# Tuning a nanobody against a sequestosome-1-like protein

One threonine on a target helix sits where the nanobody's CDR2 and CDR3 loops meet, within reach of both. It belongs to the sequestosome-1-like protein of Dicentrarchus labrax, and the sequence here may be just one domain.

Target: MPVQVHARLLGKNESVKEVRKFDVSQSFFHRNFAYFHTKIAEAFHLRKRFKLYYKDNDEMVVFSSDNELATALTTVQDNVFNVYIKVSEQSKSKPKPNNV

Starting nanobody: QVQLQESGGGLVQAGGSLRLSCTVSGRIPEPSAMGWFRQAAGKGREFVAAMPWGLDFTYHTDSVKGRFTISKDSAKNTMYLQMNSLKPEDTAVYYCAHTSGVIGLRRESYYDNWGQGTQVTVSS

Predicted structure:
């Protein structure tokens, strides 16, 4: 059964800036965090560092390894994997509070 | 198509240990995952622990973290649940389960094949 990825690029105050949806096979996720991260970067044309999150009981949880991806996948329901993307904010030239 | 058989249940005093085994007969497909669930008298079946068959990854529900450890011996087609520091609230029928997938492992609805269950009773 394929998994439908619902990826949401977040802006400030966690507002949704962009949503993309795509199907992947479950075998794609096997030992493949690096490929998944690259696929997200390509889909959203991201050139800056970014972090990936999933929700677990209303808590945003980062994942950045094969094991953390496997943990995120335990939360899947209805074959939909909800992923949230936060681009790393760098405190340069225009000072603002750093919202990580 | 896979068939599962649990063993290792029994009566133990609080603070004691047990190791459950789940032997899988038949070919284990990939992707694939195994899990442990338990059902106390009068309650629904709840998730305990899971592992994908091809990853060095395990996931345990919070109430058993640090006390229970899921593991496997791929050569014997056997999954284990090592249960330490047992408490009376761990008393339940324990089930092993299998799914041909790597998603939704906390949810019993994602598992296709189930063992018959083995009783674990922890006396106070």
């Amino acid at each position: 059964m394929p998994v439908q990825v619902h990826a949401r690029l977040l802006g400030k105050n966690e507002s949704v800036k962009e949503v993309r949806k795509f199907d992947v096979s479950q075998s794609f996720f096997h030992r493949n965090f690096a490929y998944f991260h690259t696929k997200i970067a390509e889909a959203f044309h991201l050139r800056k560092r970014f972090k990936l999150y999933y929700k677990d009981n209303d808590e945003m949880v980062v994942f950045s390894s094969d094991n953390e991806l496997a943990t995120a996948l335990t939360t899947v329901q209805d074959n939909v994997f909800n992923v949230y993307i936060k681009v790393s904010e760098q405190s340069k030239s225009k000072p603002k509070p750093n919202n990580v | 198509q896979v068939q599962l058989q649990e063993s290792g249940g029994g009566l133990v005093q609080a603070g004691g240990s047990l190791r459950l085994s789940c032997t899988v007969s038949g070919r284990i497909p990939e992707p694939s995952a195994m899990g442990w669930f338990r059902q106390a008298a009068g309650k629904g079946r709840e998730f305990v622990a899971a592992m994908p068959w091809g990853l060095d990854f395990t996931y345990h529900t919070d109430s058993v973290k640090g006390r229970f450890t899921i593991s496997k011996d791929s050569a014997k087609n056997t999954m284990y649940l090592q249960m330490n520091s047992l408490k009376p609230e761990d008393t339940a029928v324990y089930y092993c389960a299998h799914t041909s997938g790597v998603i939704g492992l906390r949810r019993e609805s994602y598992y296709d094949n189930w063992g018959q269950g083995t009783q674990v009773t922890v006396s106070s």

All structures and mutation effects here are computed predictions, not measurements. Numbering runs sequentially along each chain, without an antibody scheme.

That threonine is the target's T74. The binder's F57 and Y59, in CDR2, rest against its helix, while CDR3 reaches from target V3 and Q26 to the Q77 to N79 loop. Each variant mutates the nanobody and is compared with the parent sequence, the best design so far.

## Y59K/Y110S

Is there any binding benefit from Y59K/Y110S? None, it is a large predicted liability. In the parent, Y59 lies against target T71 and T74, while Y110 rests on target Q77 and hydrogen-bonds to D78 and N79. With both rings gone, the nanobody cannot be placed reliably, and we cannot divide the blame.

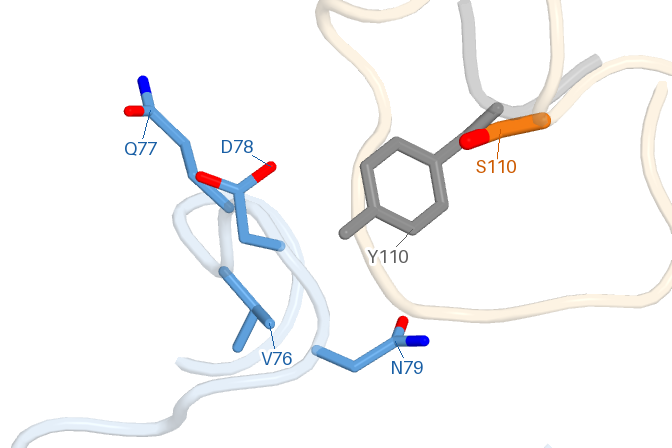
Y110S beside target V76 to N79, with the old side chain gray, the new one orange and target residues blue. Here and below, any dashes link polar atoms that lie close in one sampled model; a bond that most other predictions lack is treated as absent in the text.

## L105F

Would L105F bind any differently from the parent sequence? Yes, far more weakly, by prediction. L105 in CDR3 leans on target T74, and with phenylalanine no dependable binding arrangement emerges. The rigid ring may not fit where leucine does.

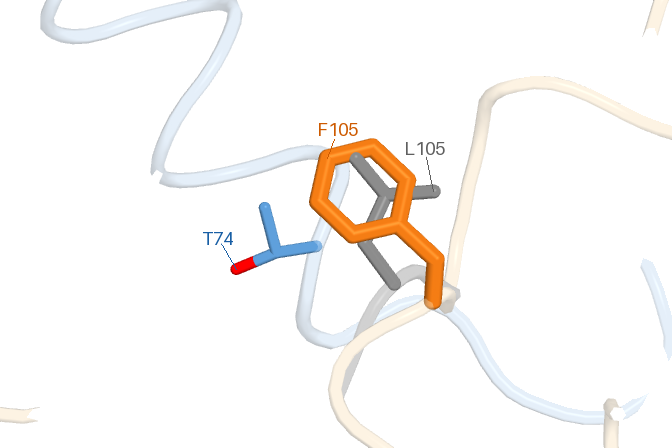
L105F beside target T74.

## L55M/V102I

Can you tell how binding shifts, if at all, with L55M/V102I? It is predicted to shift upward. In CDR2, M55 keeps leucine's contact with target H30 but drops R31. In CDR3, I102 retains the backbone hydrogen bond to target Q26 and also reaches F29. That added hydrophobic contact may help, though neither mutation is tested alone. Both are carried forward.

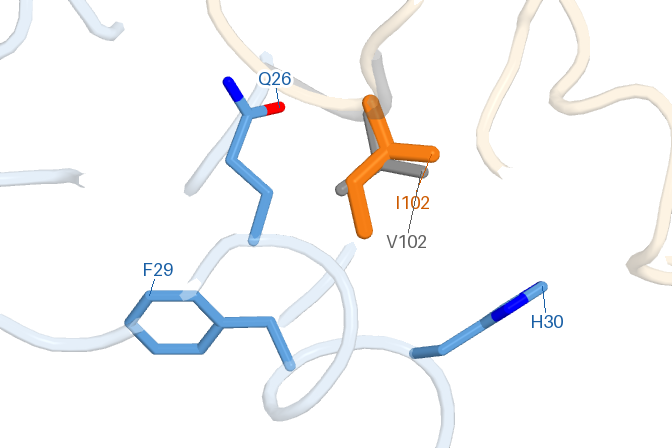
V102I with target Q26, F29 and H30.

## F57L/R107K

So, F57L/R107K: good idea or bad idea for binding? Bad idea, as predicted binding drops. F57 covers target A70, T71 and T74, whereas leucine meets N67 instead. R107 hydrogen-bonds to the target backbone at T75 and V76, whereas lysine only grazes Q77. Despite some new contacts elsewhere, binder R106 also loses its salt bridge to target D56. Either mutation could be responsible.

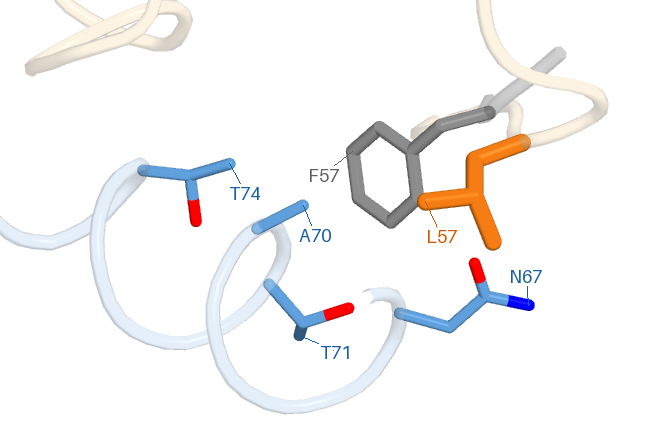
F57L with target N67, A70, T71 and T74.

## G104R/R107E

Is G104R/R107E likely to hurt the interaction? Yes, the predicted harm is severe. G104 makes a main-chain hydrogen bond to the backbone of target L73, a close approach that may leave no room for arginine. R107E also reverses a charge beside target T75 to Q77. No trustworthy complex emerges, and the two effects cannot be separated.

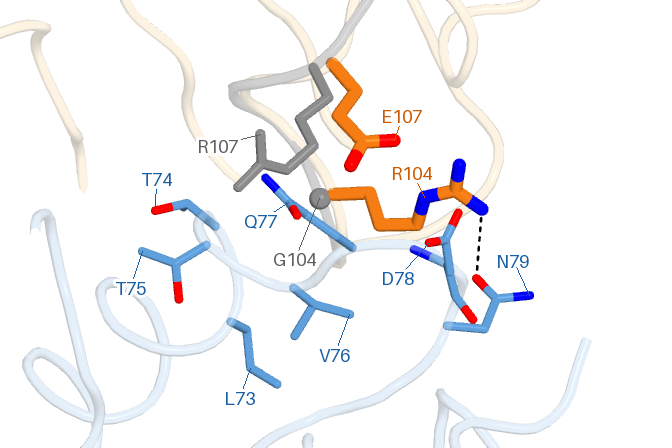
G104R/R107E with target L73 to N79.

## Y110K

Does Y110K bring any benefit? No, it is a predicted liability. Tyrosine lies along target V76 and Q77 and hydrogen-bonds to D78 and N79, while lysine merely brushes N79. A flexible charged chain apparently cannot replace a flat ring with a polar tip against this loop.

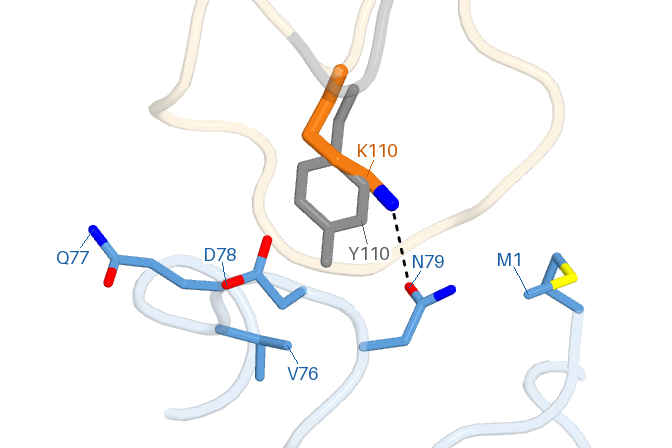
Y110K with target M1 and V76 to N79.

## L105H

Would L105H change how the nanobody holds its target? Yes, the hold is expected to be far weaker. Leucine only skims target T74 in this parent, yet histidine leaves the nanobody's placement uncertain. So light a contact does not explain so large a loss.

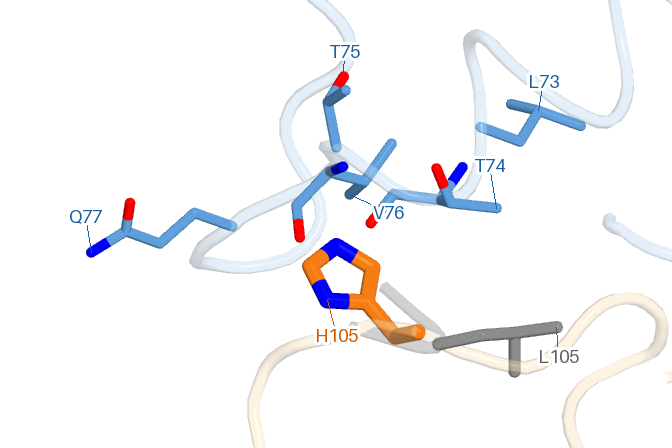
L105H, laid onto the parent's pose, with target L73 to Q77.

## F57W

Which way does binding move, if at all, with F57W? Downward, in the prediction. Tryptophan keeps target A70, T71 and T74, adds N67 and hydrogen-bonds to T71, but binder Y59 loses its contact with T74. The larger ring may crowd its neighbor, so extra contacts need not mean a better fit.

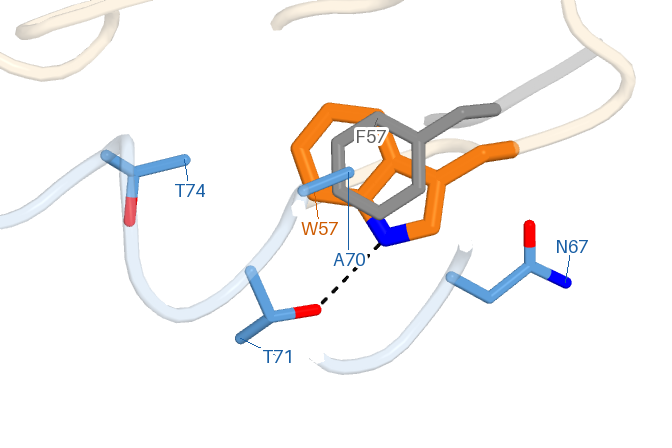
F57W with target N67, A70, T71 and T74.

## L105V

Is L105V a good move or a bad one? A bad one, with a steep fall in computed binding. Valine actually sits more firmly on target T74 than leucine does, but binder Y110 loses a hydrogen bond to target N79. Since phenylalanine, histidine and valine all fare badly, leucine's particular shape may support the conformation of CDR3.

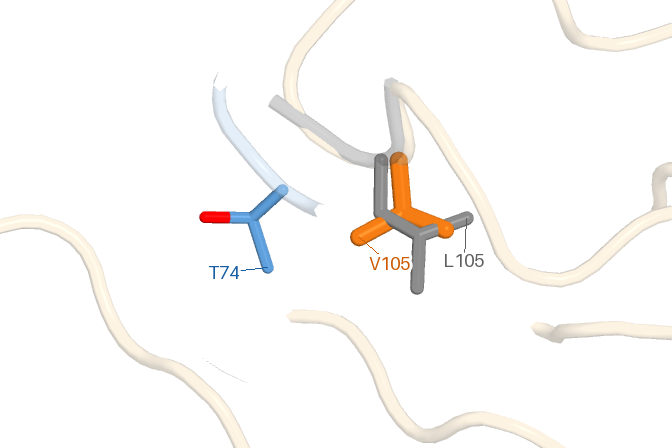
L105V beside target T74.

## R107Y

Should we expect R107Y to hurt? No, it is predicted to help. Arginine's hydrogen bonds to the target backbone at T75 and V76 give way to a ring lying against T75 and Q77, and binder G54 gains a backbone hydrogen bond to target H30. A broad aromatic face seems to suit this spot better than a charge. R107Y joins the parent sequence.

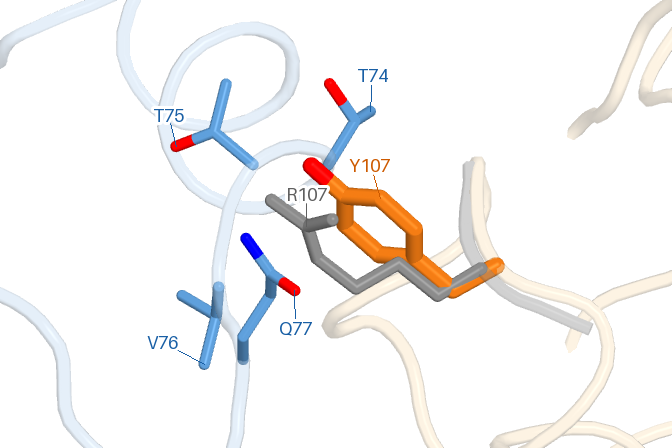
R107Y with target T74 to Q77.

## I103K/Y110F

Is anything gained from I103K/Y110F? Nothing, and the predicted cost is large. I103 nestles among target V3, Q26, L73, V76 and N79, a largely hydrophobic patch where burying a charge should be costly. Y110F removes the hydroxyl available for bonding to the target's D78 and N79. Either could explain why no convincing complex appears.

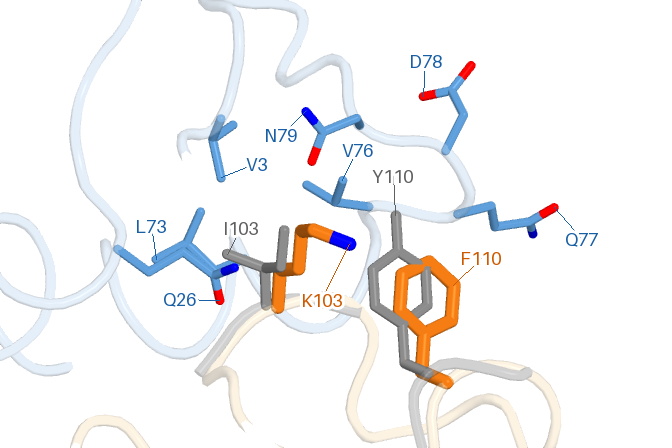
I103K/Y110F with target V3, Q26, L73 and V76 to N79.

## F57K

Would F57K bind differently from the parent sequence? Yes, much more weakly, as modelled. Phenylalanine spans target N67, A70, T71 and T74, while lysine keeps only a faint touch on N67, and binder G54 loses its bond to target H30. The helix's methyl groups probably offer little to a charged side chain.

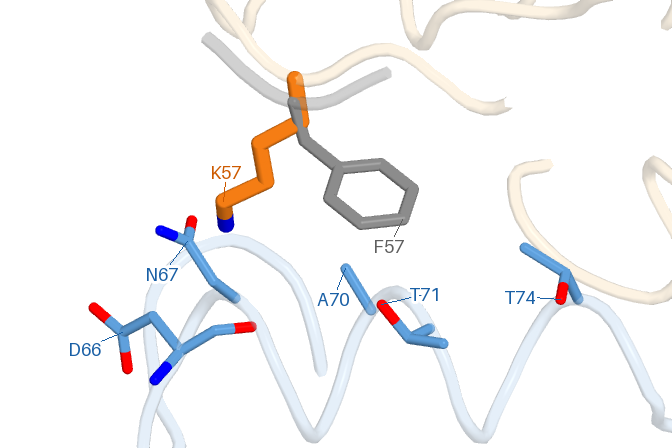
F57K with target D66, N67, A70, T71 and T74.

## I103F

How does binding respond, if at all, to I103F? It shifts sharply downward in the prediction. The ring occupies the same patch but leaves target N79 and meets F29, while binder I102 loses its own contact with F29. Hydrophobicity alone is apparently not enough, and the patch may have a size limit.

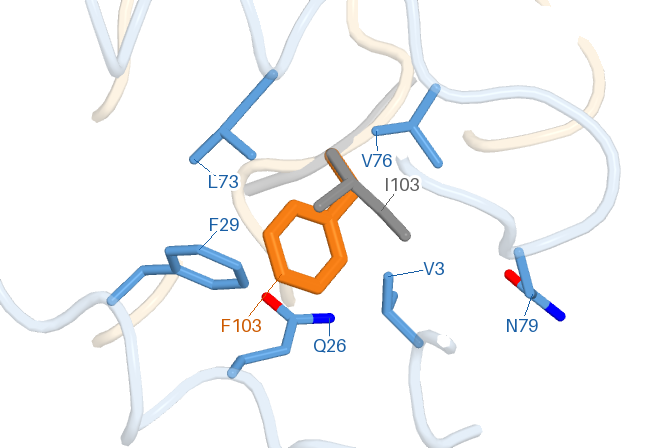
I103F with target V3, Q26, F29, L73, V76 and N79.

## F57I/G104A

What about F57I/G104A, good idea or bad? Bad, since predicted binding falls heavily. Isoleucine removes the ring that covers the target helix, and alanine adds a methyl where the binder's backbone bonds to target L73. The variant has no reliable docked position, and either mutation may be the cause.

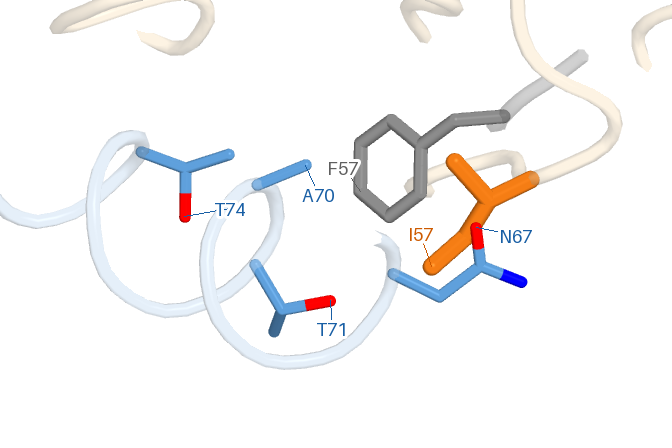
F57I with target N67, A70, T71 and T74.

## W53L/I103V

Is W53L/I103V likely to do harm? No, the predicted interaction stays about the same. Neither residue at CDR2 position 53 makes lasting contact with the target. V103 gives up target N79 but keeps V3, Q26, L73 and V76, and binder Y110 gains contact with V76. A smaller branched side chain seems adequate, but neither mutation is carried forward.

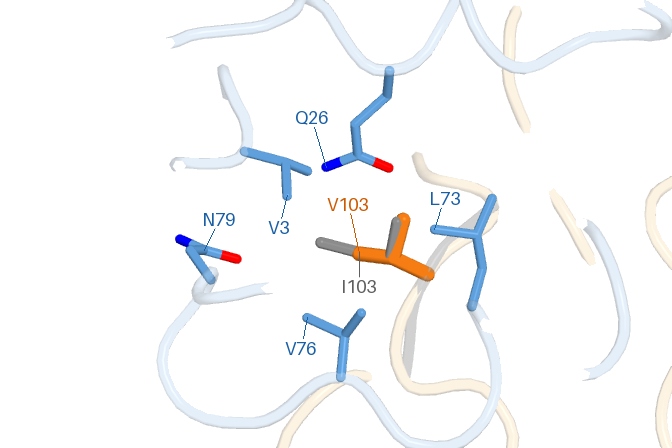
I103V with target V3, Q26, L73, V76 and N79.

## D56S/I103Q

Any benefit from D56S/I103Q? None, it is a major predicted liability. The binder's own D56, in CDR2, only just reaches target N67, whereas I103 fills the hydrophobic patch. The variant cannot be placed with confidence. Polar glutamine is the likelier culprit, though this pair does not isolate it.

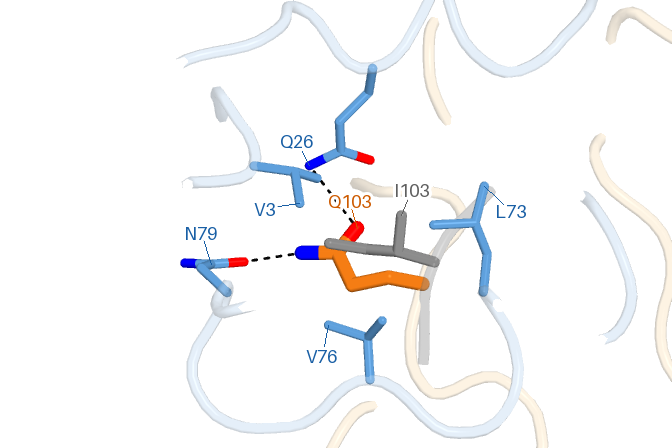
I103Q with target V3, Q26, L73, V76 and N79.

## P52R

Would P52R leave the nanobody binding any differently? Yes, more strongly, by prediction. Proline has no persistent target contact, while arginine reaches from CDR2 to hydrogen-bond with target H30. Binder M55 moves from H30 onto target D66, N67 and A70, although binder G54 loses its bond to H30 and Y59 its contact with T74. The gain may reflect both the new bond and this rearrangement. P52R is carried forward.

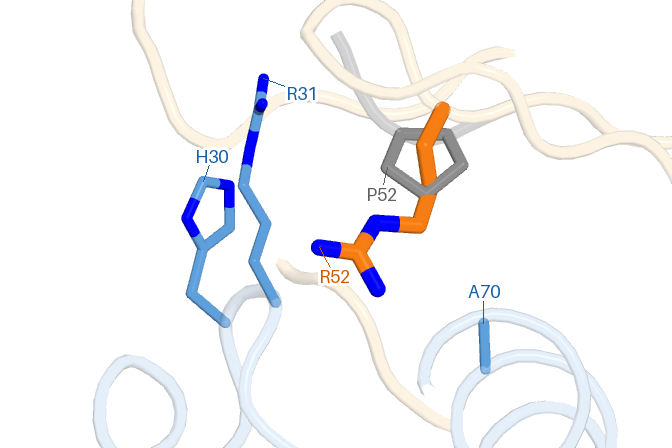
P52R with target H30, R31 and A70.

## F57S

Can you say how binding shifts, if at all, with F57S? It is computed to shift downward. Phenylalanine's broad contact with target A70, T71 and T74 becomes a glancing one with N67, A70 and T71. Binder L105 gains a backbone hydrogen bond to target T74, but binder M55 loses target N67. Serine is probably too small to cover the helix, and F57 stays.

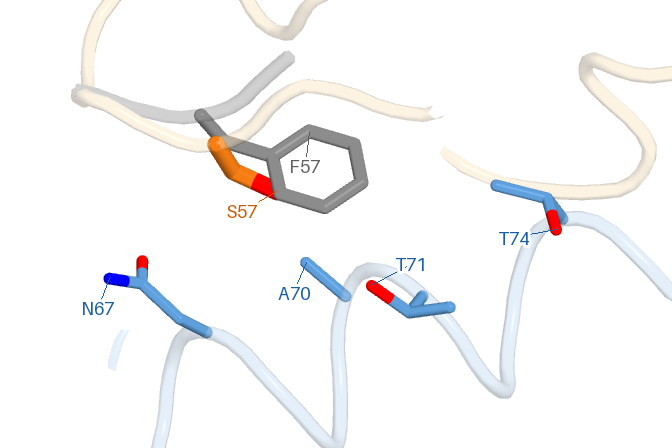
F57S with target N67, A70, T71 and T74.

## P52R/L55M/V102I/R107Y together

The best design overall carries P52R/L55M/V102I/R107Y. It is predicted to bind far better than the starting nanobody, with a confidently modelled interface.

Final nanobody: QVQLQESGGGLVQAGGSLRLSCTVSGRIPEPSAMGWFRQAAGKGREFVAAMRWGMDFTYHTDSVKGRFTISKDSAKNTMYLQMNSLKPEDTAVYYCAHTSGIIGLRYESYYDNWGQGTQVTVSS

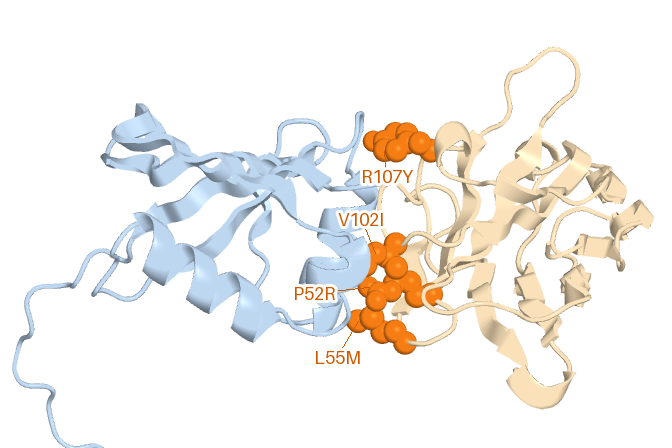
The final complex, with the target pale blue, the binder pale orange and side chains that differ from the start as orange spheres.

So what does this target want? The predictions favor phenylalanine at binder position 57 across the helix at target A70, T71 and T74, and a compact branched hydrophobe at 103 against target V3, L73 and V76. They favor leucine at 105 and tyrosines at 107 and 110 along target T75 to N79, with Y110 supplying hydrogen bonds. Arginine at 52 is favored for reaching target H30, and M55 and I102 are favored as a pair.

Binder G104 and R106 add a backbone bond to target L73 and a salt bridge to target D56, respectively, though G104 is only mutated alongside other positions and R106 is untested. The predictions argue against lysine at 57 or 110, a larger ring or a tiny side chain at 57, bulk and probably polarity at 103, and even a mild-looking replacement of L105.